Mutating a nanobody against an F420-dependent oxidoreductase

The starting design was a 120-residue nanobody set against strands and neighboring loops of a bacterial TIGR03668 family PPOX class F420-dependent oxidoreductase. All structures and outcomes came from comparing computed models, and none was measured.

Target sequence: MRRRAEEAHVARMATVHPRGWAHLVPIVFVLEGGVLYTSVDAKPKRTPELRRIRNIRSNPQVTVLLDHYDEAWEELWWVRLRGPARILEEGEERARAVALLREKYPQYRDMPPQGAVIAVDVEEWRGWAWRSLQ

Starting nanobody: QVQLQESGGGLVQPGGSLRLSCAASGSDISSYIMGWYRQAPGKQREQVATINGRGSTNYADSVKGRFTISRDNAKNTVYLQMNSLKPEDTAVYYCNAFLLSSSGTMSESWGQGTQVTVSS

Backbone model:
């Protein structure tokens, strides 16, 4: 019952706009204990990242897609994760998530994420692979 | 590779209680999303309850308020406390362990199942 291993560096996160349409952006992320963590850029501007925080506060349900494309289509796969999101502005959990992000992404080692961390408590998942791993 | 063994099923009258146990071996389950699923004859397997490594839980609407999932990481075991049982809860109950690592590696394991029968 083993899926092939491949390190995923980018995922796509969907949040629900109050008007009902999906807000979808690329994210970098880490996973630990069934929780997905991603940082929000603290830049002082009206960005899609601020939209994510507003959306989550309105409706905490989040979907994240991880996928792999290859020209050899037998290597294609995706995983969809769903669950409620929490906004971590401080505290031990935020610090742990930042440490994990800095370990995975060298770009964060000298300039750690400054903004809030979004934590998604994964409650359900679904996967697909072209070459079924039956 | 984690192996799962359910226990605690049986025959119970409506309104009764049962506690299912899922003992895991082969790997530490503390980082896994653990779950209970059930399948009644002629029906599709459905999610009953899940619990992640932080203890966050989710329940199917049909069991909310009656069932409680819990985990004891020191014993590598997950439980399902089932109260106020109804005939509709009759099914084979399966334990599930799911891990998605930061590298994207997925691992999923199922137990063999334990029968729960609610009948007068």
């Amino acid at each position: 019952m083993r899926r092939r291993a491949e390190e995923a560096h980018v995922a796509r996160m969907a949040t629900v706009h109050p008007r009902g349409w999906a807000h979808l952006v690329p994210i970098v992320f880490v996973l630990e204990g069934g929780v997905l963590y991603t940082s929000v850029d603290a830049k002082p501007k009206r960005t899609p990242e601020l939209r994510r925080i507003r959306n989550i506060r309105s409706n905490p349900q989040v979907t994240v897609l991880l996928d792999h494309y290859d020209e050899a289509w037998e290597e294609l796969w995706w995983v969809r994760l769903r669950g409620p999101a929490r906004i971590l502005e401080e505290g031990e959990e935020r610090a742990r998530a930042v440490a994990l992000l800095r370990e995975k992404y060298p770009q964060y080692r000298d300039m750690p994420p400054q903004g809030a961390v979004i934590a998604v408590d994964v409650e359900e998942w679904r996967g697909w692979a072209w070459r079924s791993l039956q | 590779q984690v192996q799962l063994q359910e226990s605690g099923g049986g025959l119970v009258q409506p309104g009764g209680s049962l506690r299912l146990s899922c003992a895991a071996s082969g790997s530490d389950i503390s980082s896994y999303i653990m779950g209970w699923y059930r399948q009644a004859p002629g029906k599709q397997r459905e999610q009953v309850a899940t619990i992640n490594g932080r203890g966050s839980t989710n329940y199917a609407d049909s069991v909310k308020g009656r069932f409680t999932i819990s985990r004891d990481n020191a014993k590598n075991t997950v439980y399902l406390q089932m109260n106020s049982l109804k005939p509709e809860d009759t099914a084979v109950y399966y334990c599930n362990a799911f891990l998605l690592s930061s590298s994207g590696t997925m691992s999923e394991s199922w137990g063999q199942g334990t029968q729960v029968t609610v009948s007068s």

Numbering is sequential along each chain and follows no antibody scheme. Of the nanobody's three binding loops, CDR1 rested near target Gly34, CDR2 met the acidic target residues Glu93, Asp121 and Glu123, and CDR3 covered a hydrophobic patch formed by target Leu31, Val79, Leu81 and Trp125. Each variant was made from the best nanobody so far, called the parent, and compared with it.

The first variant had tyrosine in place of Ser102, whose backbone hydrogen-bonded to target Lys104, and glutamine in place of Gly104, which had no stable contact. Binding was evaluated for the pair, which was predicted to hurt it greatly. The variant could not be placed reliably on the target, perhaps because this part of CDR3 could not accommodate both larger side chains.

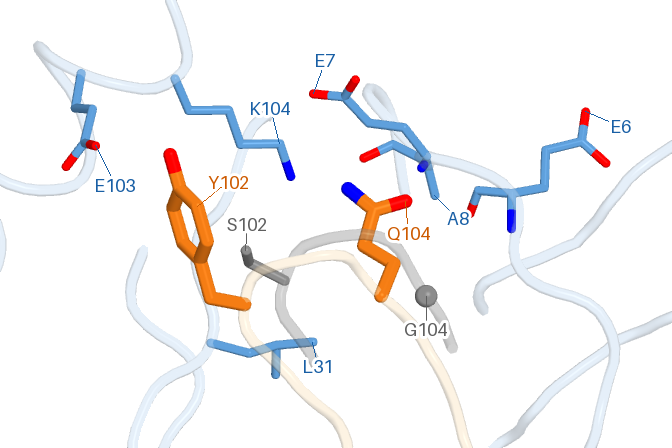
Tyr102 and Gln104 are overlaid on the parent's pose near target Glu7, Leu31 and Lys104, with old side chains gray, new ones orange and target residues blue. Only one of the repeated predictions is pictured each time, with dashes for its possible hydrogen bonds; only those that persist from model to model count as bonds in the text.

Next came arginine in place of Asn52 and valine in place of Ser107. Asn52 lay against target Gly34 and hydrogen-bonded to target Asp121, while Ser107 had no regular partner. Once these were in the sequence, predicted affinity was far lower. No clear arrangement emerged; arginine may have been too long here despite its complementary charge.

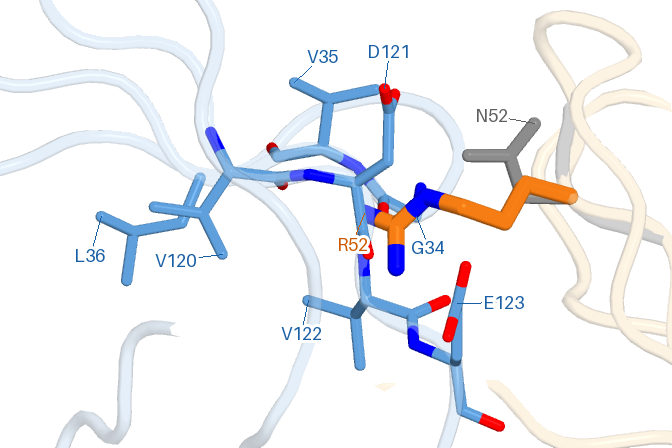
Arginine in place of Asn52 is overlaid on the parent's pose near target Gly34 and Asp121.

Another variant combined isoleucine in place of Leu100, valine in place of Ser102 and phenylalanine in place of Ser107. Leu100 had touched target Leu31 and Leu81. Binding-wise, the variant was predicted to be impaired. Its position was uncertain. Isoleucine and valine branch close to the backbone, which could have altered the loop's fit.

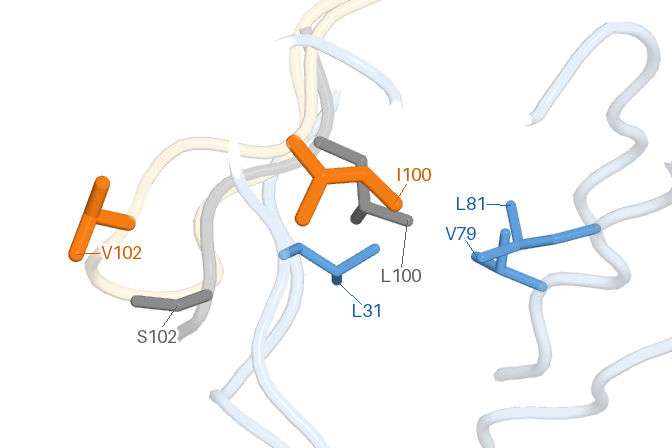
The new Ile100 and Val102 are shown with target Leu31, Val79 and Leu81.

Lysine in place of Arg54 was paired with arginine in place of Ser102. Arg54 had rested on target Val35 and formed salt bridges with target Glu93 and Asp121. On evaluation, the pair hurt predicted binding and gave no dependable placement. Lysine keeps the charge but might not span both carboxylates, and Arg102 may have been repelled by target Lys104.

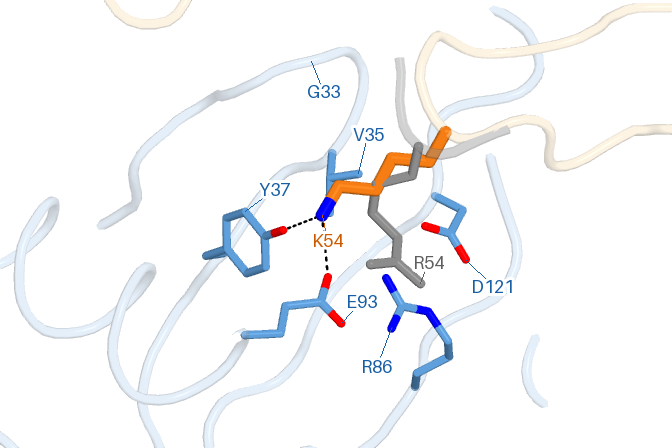
Lysine in place of Arg54 is shown with target Val35, Glu93 and Asp121.

Tyrosine in place of Asn52, the partner of target Asp121, came with isoleucine in place of the unengaged Thr57 and threonine in place of Ser103, which grazed target Ala8. With these present, expected affinity fell sharply. The complex was poorly defined, possibly because an aromatic ring crowded the space beside target Gly34.

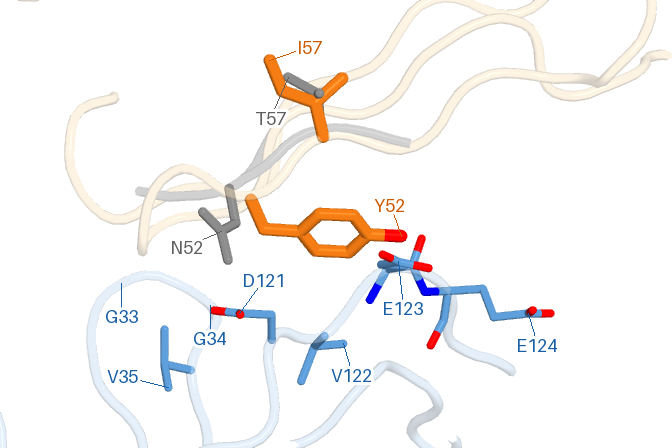
The new Tyr52 and Ile57 are overlaid on the parent's pose near target Gly34, Asp121 and Glu123.

Arginine in place of Thr50 and leucine in place of Asn58 changed two neighbors of target Glu123. Thr50 had brushed it, and Asn58 had hydrogen-bonded to it. In modelled binding, this variant was severely impaired, with no settled orientation. Leucine's side chain cannot hydrogen-bond, and arginine may have lacked room.

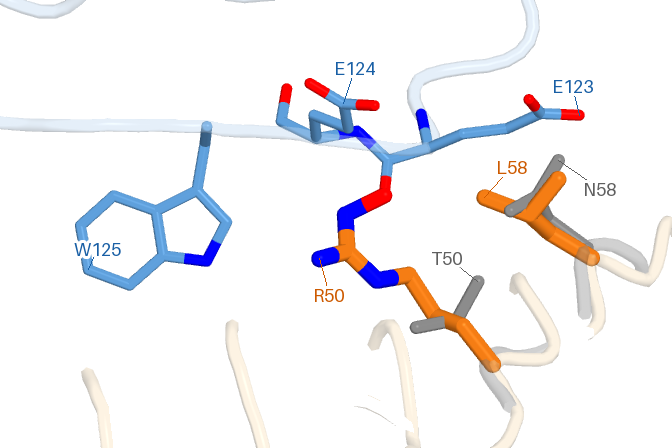
The new Arg50 and Leu58 are shown with target Glu123, Glu124 and Trp125.

Histidine in place of Ser31 accompanied isoleucine in place of Ser103. Ser31 had only skimmed target Gly33 and Gly34, as Ser103 had target Ala8. When binding was computed, the mutations hurt it greatly. No trustworthy complex resulted, and such light original contacts did not explain the loss.

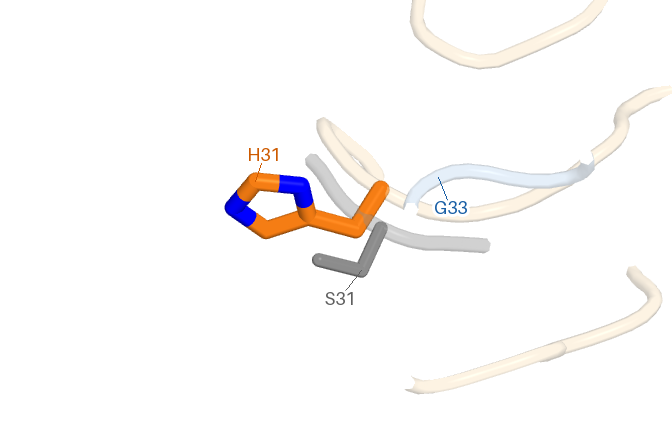
Histidine in place of Ser31 is shown with target Gly33.

The next variant carried glycine in place of the salt-bridging Arg54, isoleucine in place of Ser101, which grazed target Leu31, and proline in place of Ser109, which had no lasting contact. Once they were introduced, predicted affinity was much lower. The placement was unreliable; losing arginine's charge was a plausible cause, though proline could also have distorted CDR3.

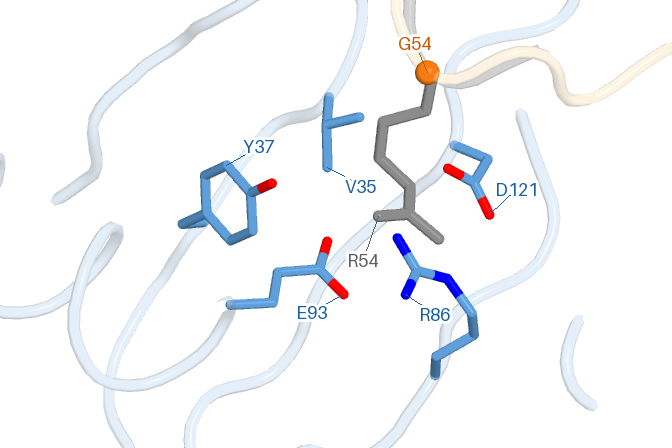
Glycine in place of Arg54 is overlaid on the parent's pose near target Glu93 and Asp121.

Histidine in place of Asn52, beside target Gly34 and Asp121, was tried with valine in place of Ser103, near target Ala8. Binding-wise, the variant was modelled as greatly impaired and found no clear seat. This again suggested limited room at position 52, although that mutation was never made alone.

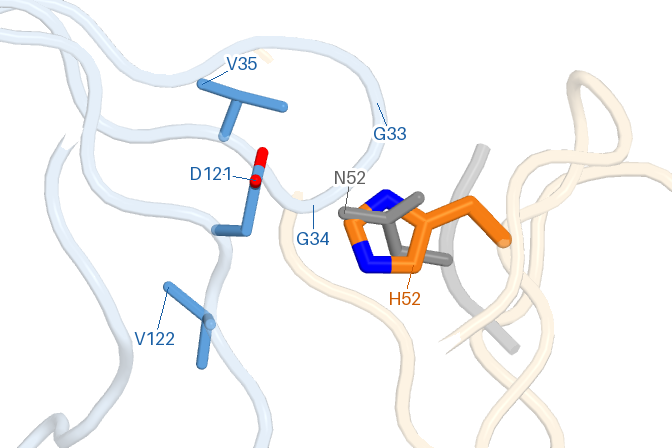
Histidine in place of Asn52 is shown with target Gly34, Val35 and Asp121.

Then came threonine in place of Gly53, isoleucine in place of Phe98 and aspartate in place of Ser103. Gly53 had shared a backbone hydrogen bond with target Gly33, and Phe98 had leaned on target Trp125. Evaluated together, these badly hurt predicted binding and left the geometry uncertain. A side chain at 53 may have obstructed the close approach of the backbones.

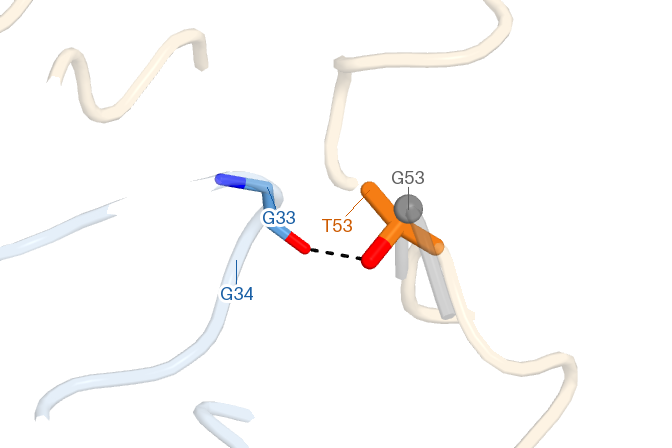
Threonine in place of Gly53 is shown with target Gly33 and Gly34.

The parent, still the starting design, next received asparagine in place of Ser31, arginine in place of Ser56 and tryptophan in place of Met106. Ser31 had skimmed target Gly33, Ser56 had brushed target Asp121, and Met106 had rested on target Val79. With these in the sequence, predicted affinity was higher, and this became the parent. Asn31 settled against target Gly33, Arg56 formed a salt bridge with target Asp121 despite the nearby positive charge of target Arg86, and Trp106 covered target Trp77 and Val79. Charge pairing and broader packing could both have contributed.

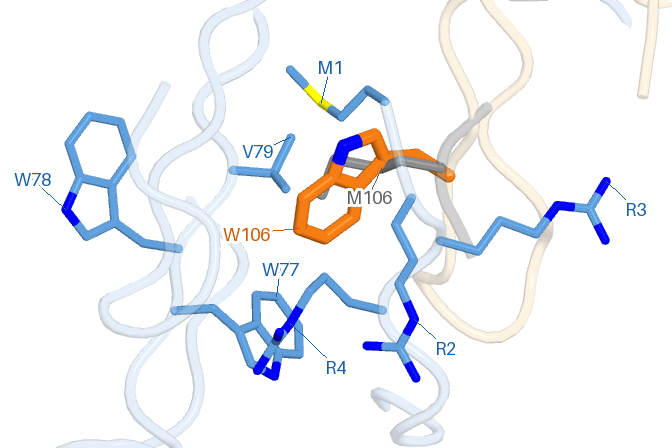
Tryptophan in place of Met106 is shown with target Trp77 and Val79.

Valine in place of Ile33 and valine in place of Phe98 shrank two residues that lay on target Trp125, with Ile33 also reaching target Gly34 and Val122. In computed binding, the variant was improved, and it became the parent. Both valines still met target Trp125. Nanobody Leu100 traded target Leu31 and Leu81 for Val122, Asn52 recovered its bond to target Asp121, and Gln47 lost one to the backbone of target Glu123. Smaller side chains may have let the nanobody settle differently.

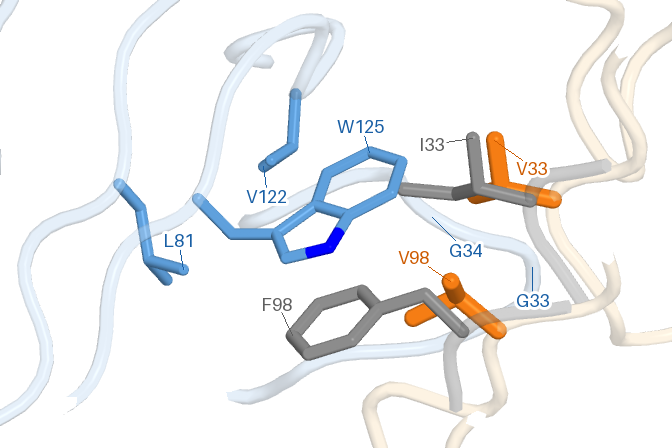
The new Val33 and Val98 are shown with target Val122 and Trp125.

Threonine in place of Val33, which touched target Trp125, was combined with isoleucine in place of Thr105, which had no consistent partner. Once both were present, expected affinity was far lower. Thr33 still met target Trp125 and Ile105 lay against target Arg3 and Arg4. Nanobody Ser102 gained a backbone bond with target Ala8, but hydrogen bonds to target Asp121 and Leu31 disappeared, as did the contact of Trp106 with target Val79. A hydroxyl in a hydrophobic patch, or a nonpolar group among arginines, may have been a poor match.

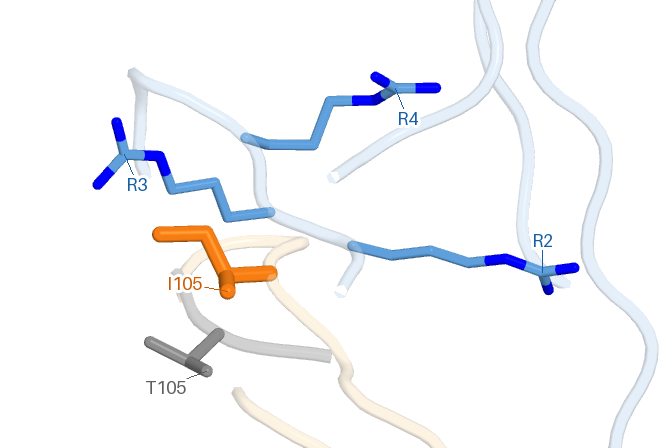
Isoleucine in place of Thr105 is shown near target Arg2, Arg3 and Arg4, with the parent overlaid on the new pose.

Alanine in place of Asn58 came with tyrosine in place of Leu100. Asn58 had lain against target Glu123, and Leu100 against target Val122 and Trp125. Binding was evaluated, and the pair was predicted to hurt it severely. No reliable fit was found. Tyrosine may have been too bulky, while alanine offered the glutamate little.

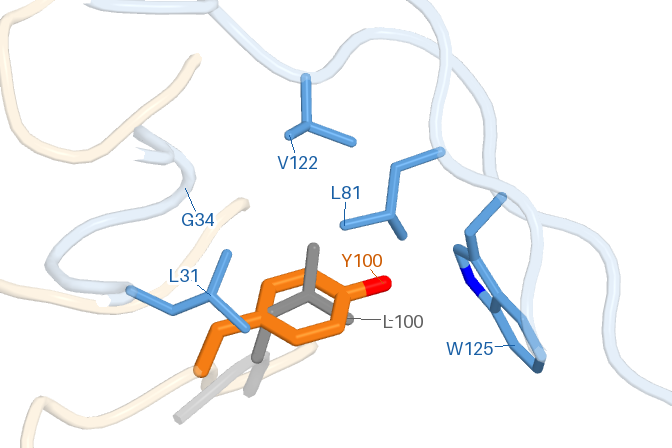
Tyrosine in place of Leu100 is shown with target Leu81, Val122 and Trp125.

Another variant had glutamine in place of Asn52, arginine in place of Asn58 and glutamate in place of Ser102. The asparagines had engaged target Asp121 and Glu123, and Ser102 target Val30 and Leu31. Binding-wise, it was predicted to be impaired. Yet Gln52 kept the bond to target Asp121, and Arg58 and Glu102 formed salt bridges with target Glu123 and Lys104, respectively. The costs may have outweighed these: Glu102 sat near the like-charged target Glu7, Val33 left target Trp125, and Arg54 lost a salt bridge with target Glu92.

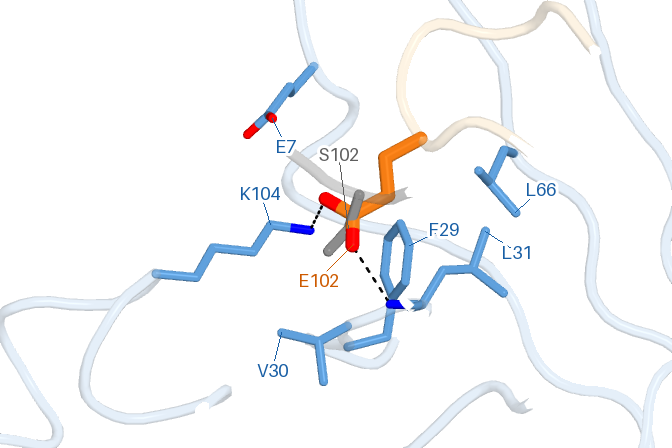
Glutamate in place of Ser102 is shown with target Glu7, Leu31 and Lys104.

Leucine in place of Gly53, the backbone partner of target Gly33, was paired with aspartate in place of Asn58, which touched target Glu123. With these installed, modelled affinity dropped steeply, and the docking was uncertain. Crowding at 53 and repulsion between acids at 58 were both plausible.

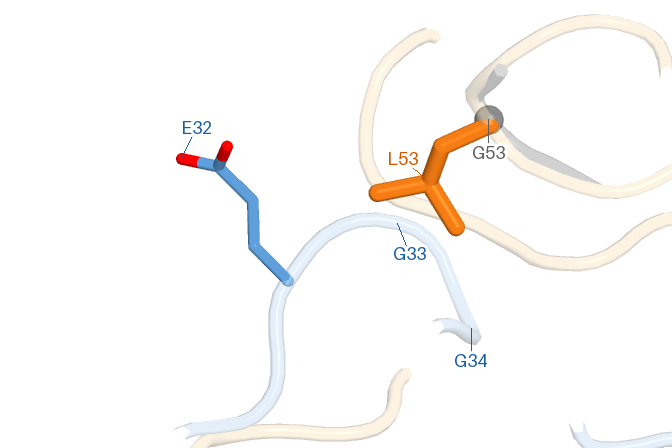
Leucine in place of Gly53 is overlaid on the parent's pose near target Glu32, Gly33 and Gly34.

Isoleucine in place of Val33 restored the original residue beside target Trp125, and aspartate in place of Thr105 changed an unengaged position. On evaluation, these helped predicted binding, and the variant became the parent. Ile33 reached target Gly34 as well as Trp125, and Asp105 formed a salt bridge with target Arg2. Nanobody Leu100 regained target Leu81, and Ser102 picked up target Ala8 and Phe29, although hydrogen bonds to target Asp121 and Leu31 were lost. An acid probably suited the target's arginine-rich N terminus, but its effect could not be separated from that of Ile33.

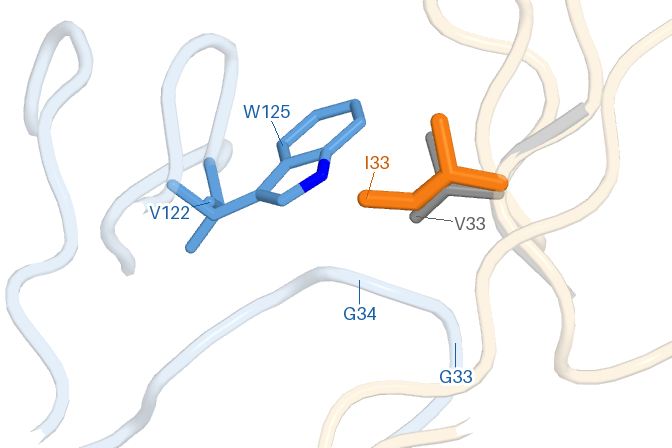
Isoleucine in place of Val33 is shown with target Gly34 and Trp125.

Asparagine in place of Gly53, still bonded to target Gly33, came with alanine in place of Gly104, which lightly met target Trp77 and Val79. In predicted binding, the variant was greatly impaired, with no well-defined complex. Either site may have needed glycine's small size or backbone freedom.

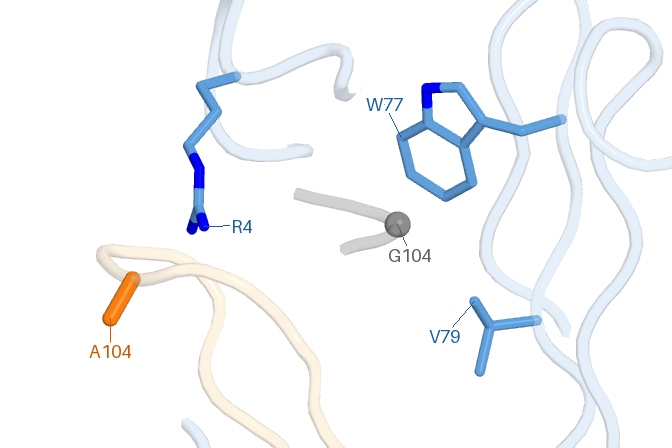
Alanine in place of Gly104 is overlaid on the parent's pose near target Arg4, Trp77 and Val79.

The best design overall therefore differed from the start by Asn31, Arg56, Val98, Asp105 and Trp106. It was predicted to bind far better than the starting nanobody, through a confidently modelled interface.

Final nanobody: QVQLQESGGGLVQPGGSLRLSCAASGSDISNYIMGWYRQAPGKQREQVATINGRGRTNYADSVKGRFTISRDNAKNTVYLQMNSLKPEDTAVYYCNAVLLSSSGDWSESWGQGTQVTVSS

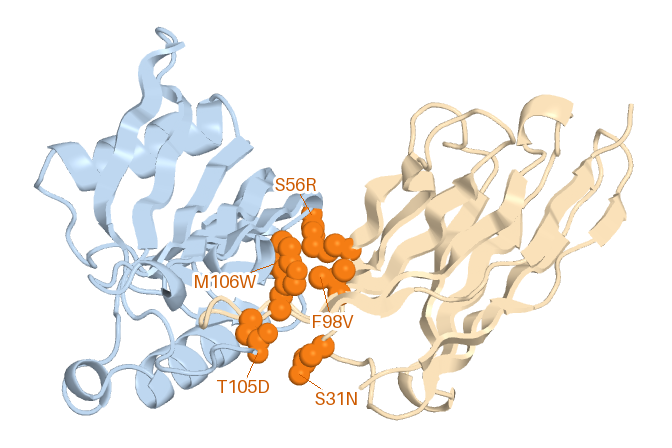
The final complex is shown with the target pale blue, the nanobody pale orange and side chains that differ from the start as orange spheres.

The predictions favored a binder that matched each patch of this target. In CDR2, that meant Arg54 and Arg56 facing target Glu92, Glu93 and Asp121, with Gly53 bonding to the backbone of target Gly33 and Asn31 of CDR1 alongside. Around target Trp125, it meant aliphatic side chains at binder positions 33, 98 and 100, plus a broad aromatic at 106 that also reached target Val79. In CDR3, a small polar Ser102 bonded to target Glu7 and Ala8, and an acid at 105 paired with target Arg2.

Because mutations always came in groups, the cautions are inferences. The predictions disfavored variants that replaced the binder's Gly53, Gly104, Arg54 or Asn58, enlarged Asn52, Ser102 or Ser103, reshaped Leu100, or made position 33 polar. They favored added salt bridges in designs that also kept the hydrophobic cluster on target Trp125 together.